The target was a DUF4242 domain-containing protein from unclassified Betaproteobacteria.

Target sequence: MRIALNQAGSPRRQVWAGTVHDAPGVTDDELARANVLVSRRFEEPVAFEEMQAAEQAGASCLLTHRVHRVRTYLSADCRRMIGLYQAPDAESVRLALQAASIPVERVWAFRLFSA

Starting binder sequence: NPPRRVEWEFFSPRSRAQLDDLVDRVRRRSPRLARVLEREYRRARRRGFRRFNVLPFYIERRDDDDDDGRRRLDLPVLVGEEDDELGELFFDRN

This is the structural model for those sequences.
Amino acid sequence: MRIALNQAGSPRRQVWAGTVHDAPGVTDDELARANVLVSRRFEEPVAFEEMQAAEQAGASCLLTHRVHRVRTYLSADCRRMIGLYQAPDAESVRLALQAASIPVERVWAFRLFSA
Amino acid sequence: NPPRRVEWEFFSPRSRAQLDDLVDRVRRRSPRLARVLEREYRRARRRGFRRFNVLPFYIERRDDDDDDGRRRLDLPVLVGEEDDELGELFFDRN
């Protein structure tokens, strides 16, 4: 779900709601080491299991680039997701997902701070 | 167990007033993270970054969390922009 907070032509905050999907067995320390954020947008709603299967099908591509997904946020309408990865850099993630034929909207390096 | 709920938003403050507004909203949830946000903004400014992007995540608290809030705030600070000629690993400059 996206909430448009300003439609008068000026950029404003956009708010999404969704669910958290951790990689199996991920720890807080592994999450803290996440350093690359990937956004994806879908024309049709997707189930998380479909997304997981696509990454599993490309697992060798991810491993070759030393890319490890630690968490996914999936929007309530299932048309947007945010993936958090641990990788050598953002380029490694982009190349790995490209090799696995997984389309992306944006790939960013990031630093995570938690309360 | 059902997955935890999360809400998130994207901020790219373009003025001190917009940054202060974001900081105030973060402070209501975590005064410590508000101080981190201010520190990271000053760090980005010293390094010459033109943009400062933040993607706050408000995640449903687990039952064994001993913090006093109902939701945990994760505050990713995004580095760089995708359309920068220097790649997505760097913030824009000036």

All structures and outcomes were computational predictions, with nothing measured in the laboratory.

## Trial 1

The L75H+G80E change was predicted to be neutral for binding. Binder position 75 still only grazed target L112 and F113, adding S114, while position 80 traded a faint contact with target W108 for one with R106. The starting design remained the template, the best design so far.

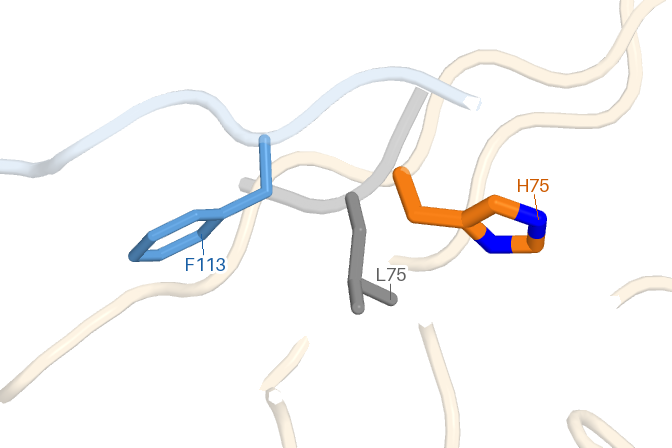
L75H near target F113, with the old side chain in gray, the new in orange and target residues in blue. Each close-up shows one of several predicted models, with close polar atoms joined by dashes; only those that persist from model to model count as bonds in the text.

## Trial 2

Introduced into the template, E9Y+E82Q produced a large loss in predicted binding. Binder E9 and E82 had formed salt bridges with target R13 and R106, respectively. Removing both charges may have been costly, but the variant could not be placed reliably on the target.

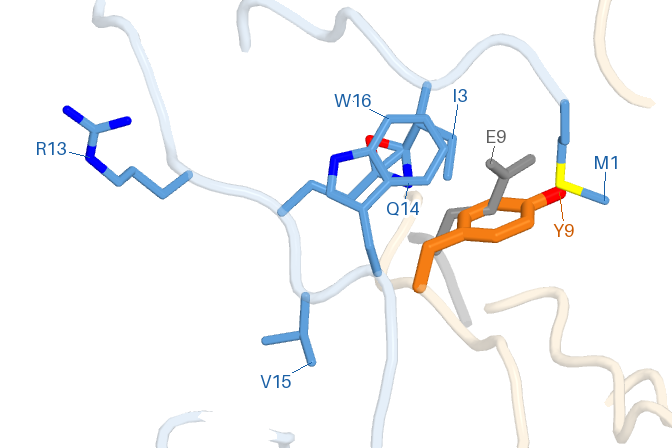
E9Y with target R13, Q14, V15 and W16.

## Trial 3

F57Y+V79L rendered the binder less potent in the prediction. Binder L79 gained a backbone hydrogen bond to target A109 and packing against F110 and R111. However, Y57 kept only target Y73, losing I82, and binder R4 stopped packing against target V20. The added hydroxyl at 57 may have suited its hydrophobic surroundings poorly.

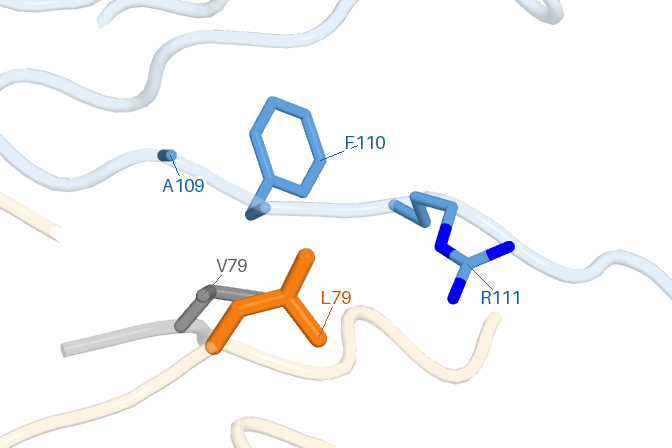
V79L beside target A109, F110 and R111.

## Trial 4

The E40M+R62Y change was predicted to hurt binding severely, leaving no dependable model of the complex. Binder E40 had paired with target R111 and rested against F113, whereas R62 had no stable contact. Methionine cannot form that salt bridge, making position 40 the likelier cause.

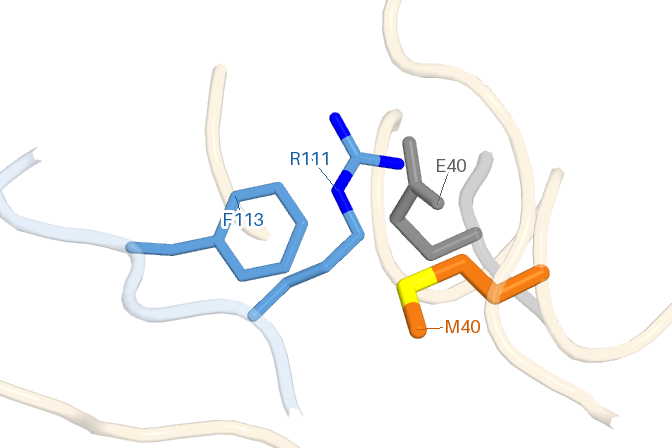
E40M with target R111 and F113.

## Trial 5

In the template, E40D+E88K produced a large loss in computed binding, again without a reliable placement. Binder E88 had only brushed target W108. Aspartate kept the charge at 40 but may have been too short to reach target R111, although the charge reversal at 88 could also have contributed.

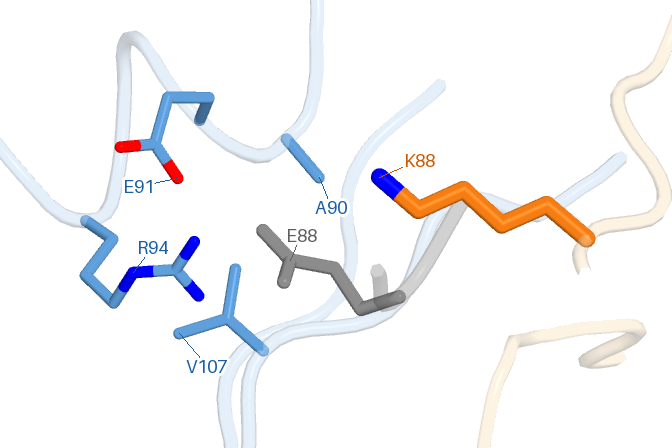
E88K, laid onto the template's pose, with target A90, E91, R94 and V107.

## Trial 6

R62E+R72E left the binder's predicted potency essentially unchanged. Neither binder loop position held a steady contact with the target before or after, which probably explained why both charges could be reversed.

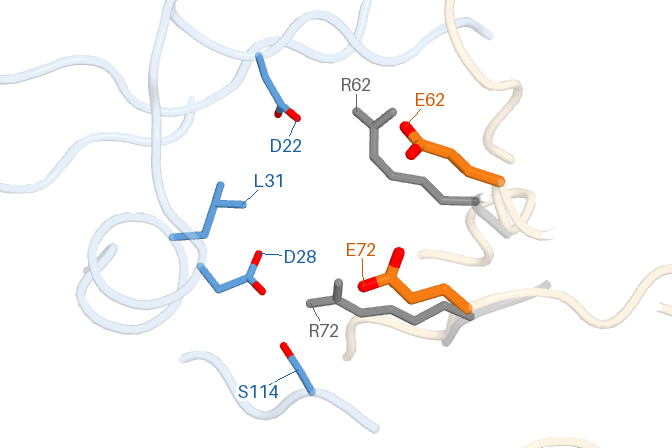
R62E and R72E with target D22, D28, L31 and S114.

## Trial 7

The E7R+E88R change was neutral for modelled binding. Binder position 7 lay against target A17 with either charge, and position 88 lost only its faint contact with target W108. This tolerance of a positive charge at 88 strengthened the case against E40D in trial 5.

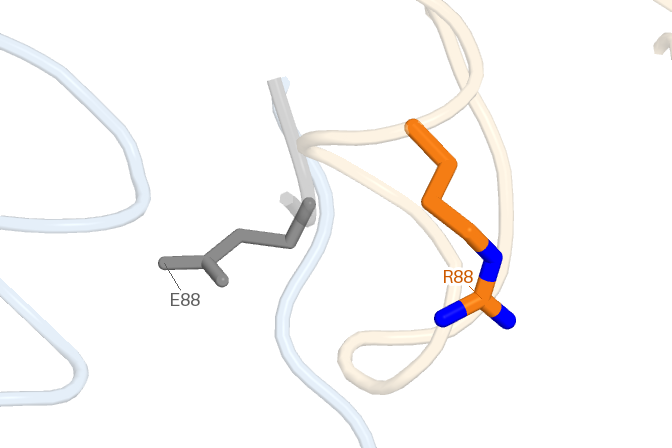
E88R, with the old binder laid onto the new pose and no target residue close enough to draw.

## Trial 8

Introduced into the template, E9S+V79M produced a large predicted loss of binding, and the binder's position became uncertain. Binder E9 had bridged to target R13 and packed against V15, while V79 had only skirted target A109 and F110. Both positions had appeared in earlier losing pairs, so neither could be singled out.

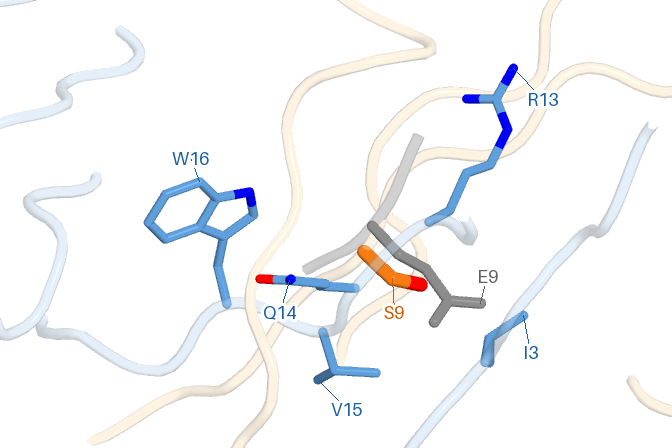
E9S with target R13, Q14, V15 and W16.

## Trial 9

F11W+L86M rendered the binder more potent in the model. Neither original residue had made steady contact, but binder W11 now packed against target R13, and M86 against target W108. An indole offers arginine a broad face, and flexible methionine fits well against aromatic rings, so either could have helped. This variant became the template.

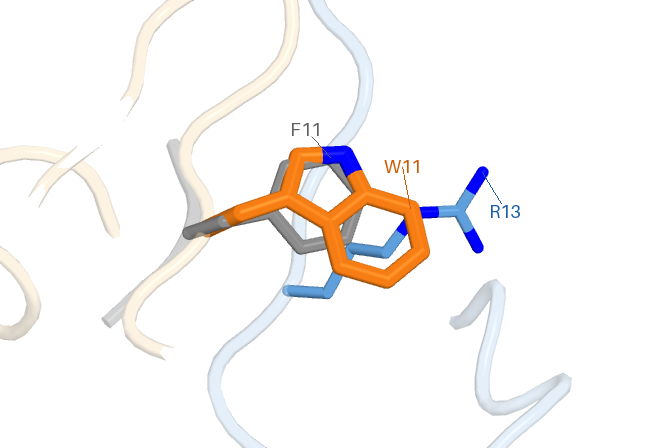
F11W beside target R13.

## Trial 10

The P31R+L89V change was predicted to hurt binding greatly, and no trustworthy complex emerged. Binder L89 had packed against target E105 and R106, while P31, in the second helix, had no lasting contact. Either reduced packing or a disturbed binder fold could have been responsible.

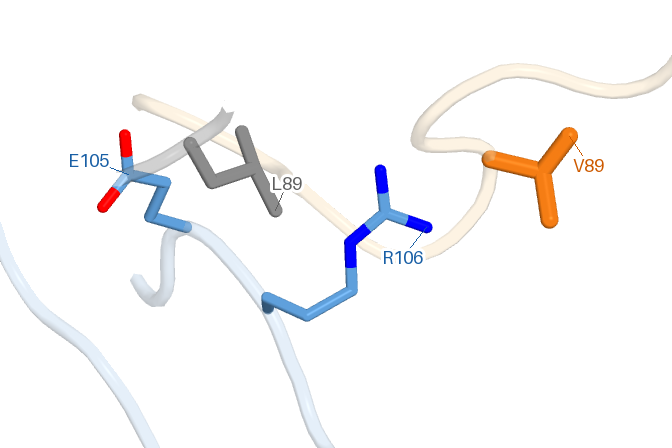
L89V, laid onto the template's pose, with target E105 and R106.

## Trial 11

Added to the template, P76M+E82S produced a gain in predicted binding. Binder P76 had packed against target L112; methionine kept that contact and also reached Y73. Binder L75 gained a backbone hydrogen bond to target A115, perhaps because removing proline let the strand pair more regularly. S82 gave up the contact E82 had made with target W108 in this template, so P76M seemed the likelier contributor. Both changes were carried forward.

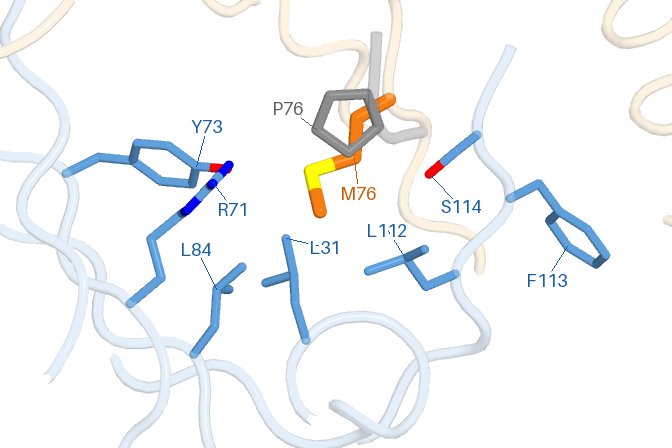
P76M among target L31, R71, Y73, L84, L112, F113 and S114.

## Trial 12

E7R+L78V rendered the binder less potent by prediction. The binder shifted, with position 7 moving from target A17 to V15, and position 78 from target F110 and L112 to W108. Despite new polar contacts from binder L73 and D74, its W8 lost target Y73, S75 and I82. Since E7R had been tolerated earlier, shortening L78 was the more probable cause.

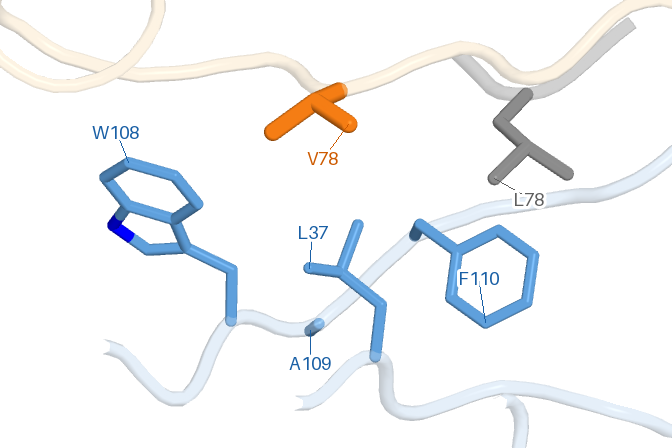
L78V, with the old binder laid onto the new pose, near target L37, W108, A109 and F110.

## Trial 13

The I59V+L89V change was neutral for computed binding. Binder V59 touched target V20, R71 and Y73 only lightly, where isoleucine had packed against Y73. Binder V89 retained target E105 and R106, and its backbone hydrogen bond moved from target R80 to R41. This cast suspicion on P31R in trial 10, although the template had since changed.

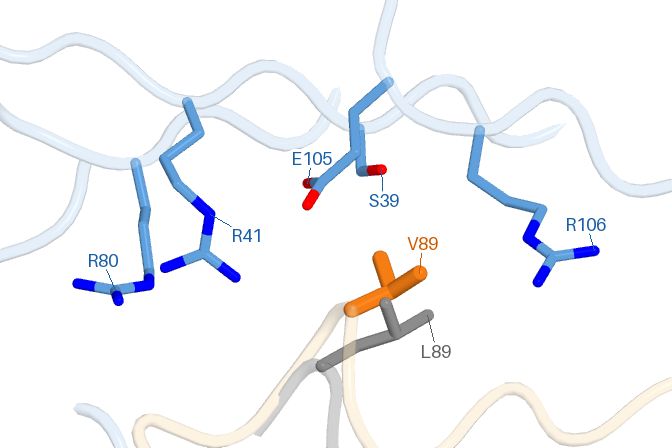
L89V with target S39, R41, R80, E105 and R106.

## Trial 14

In the template, I59V+G80V produced no net change in predicted binding. Binder V59 again loosened its contact with target Y73, while V80 packed against target W108, which glycine had only grazed. Binder D84 and L89 also engaged W108 and F90 hydrogen-bonded to target W16, but binder L55 lost W108. The gains and losses may have cancelled.

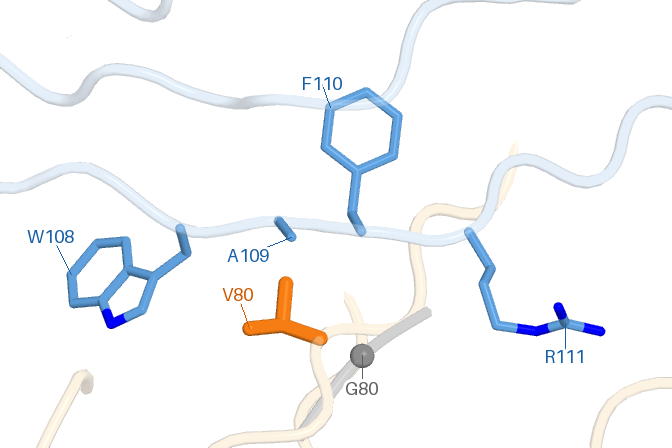
G80V with target W108, A109, F110 and R111.

## Trial 15

L75P+M76I rendered the binder neither more nor less potent in the model. Binder P75 preserved the backbone hydrogen bond to target A115 and added packing there, while I76 kept target L112 but lost Y73. Methionine's reach to Y73 thus appeared dispensable, at least alongside P75.

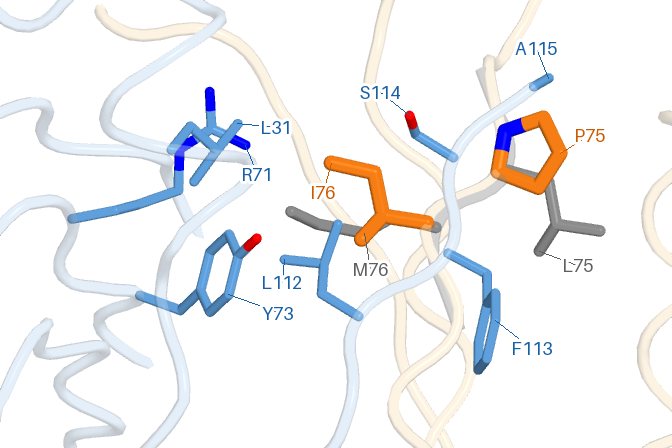
L75P and M76I with target Y73, L112, F113, S114 and A115.

## Trial 16

The R32H+E40S change was predicted to hurt binding. Binder H32 lost arginine's hydrogen bond to the backbone of target S114, and S40 lost the salt bridge to target R111 and most contact with F113. Both side chains were probably too short. The binder shifted, and new contacts from its R72 and D74 did not compensate.

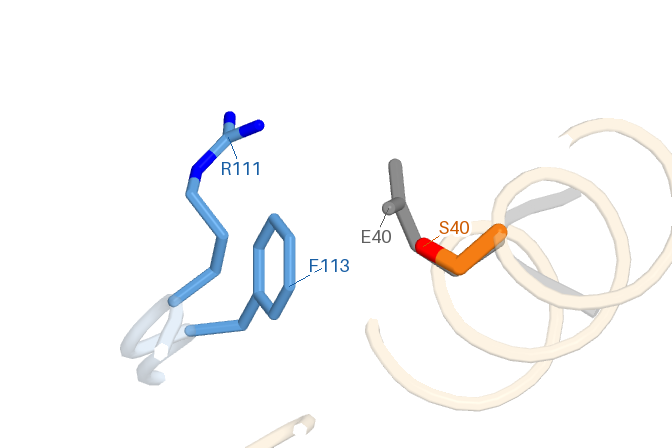
E40S with target R111 and F113.

## Trial 17

Introduced into the template, F57E+E85G produced a large loss in modelled binding. Binder E57 formed a salt bridge with target R71 and a hydrogen bond with Y73 but lost I82, and G85 lost a marginal contact with target R106. The binder moved, pulling its V6 off target G18, T19 and Y73. As in trial 3, a more polar residue at 57 seemed a poor substitute for phenylalanine.

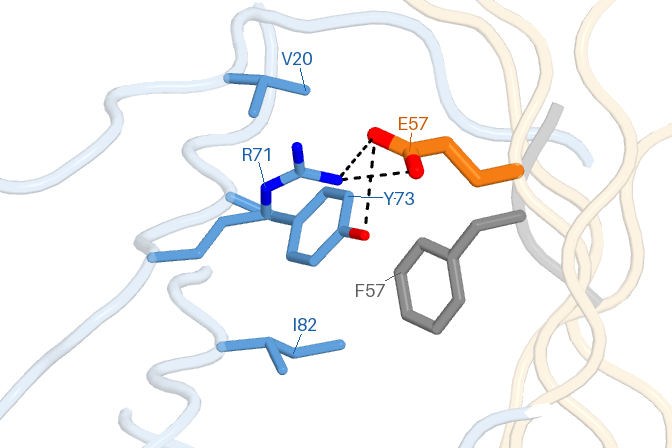
F57E with target V20, R71, Y73 and I82.

## Trial 18

R5G+L33E rendered the binder far less potent by prediction, with no credible placement on the target. Binder L33 had packed against target F113, S114 and A115, while R5 had only brushed target G18 and V20. A charge at that packing site and a flexible glycine in the first strand were both plausible causes.

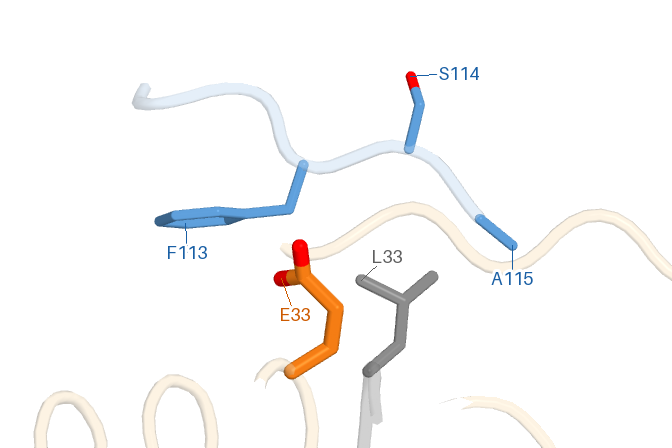
L33E, laid onto the template's pose, with target F113, S114 and A115.

## What the predictions favored

The best design came from trial 11 and carried F11W+P76M+E82S+L86M. It had a confidently modelled interface and far better predicted binding than the starting design.

Final binder sequence: NPPRRVEWEFWSPRSRAQLDDLVDRVRRRSPRLARVLEREYRRARRRGFRRFNVLPFYIERRDDDDDDGRRRLDLMVLVGESDDEMGELFFDRN

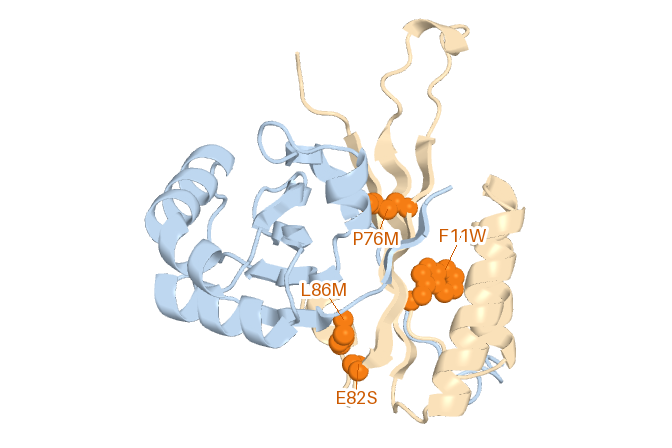
The final complex, with the target in pale blue, the binder in pale orange and the changed side chains as orange spheres.

The predictions favored a binder that paired backbone to backbone with two target segments: binder R4, V6 and W8 with target V20, G18 and W16, and binder L75, V77 and V79 with target A115, F113 and R111. Hydrophobic side chains filled out this frame. Binder W8 and F57 covered target Y73 and I82, L78 covered F110 and L112, and L33 and V36 covered F113. A large aromatic at binder 11, methionine at 86, and methionine or isoleucine at 76 suited target R13, W108 and L112, respectively.

Among charged residues, the predictions favored glutamate at binder 40, facing target R111, and less clearly at 9, whose salt bridge was absent from the final model. They disfavored variants with polar replacements at binder 33 or 57, a shorter side chain at 78, or any tested replacement of E9 or E40, while charge reversals at 62, 72 and 88 could be tolerated. Because every trial paired two changes, these assignments to single positions remained inferences.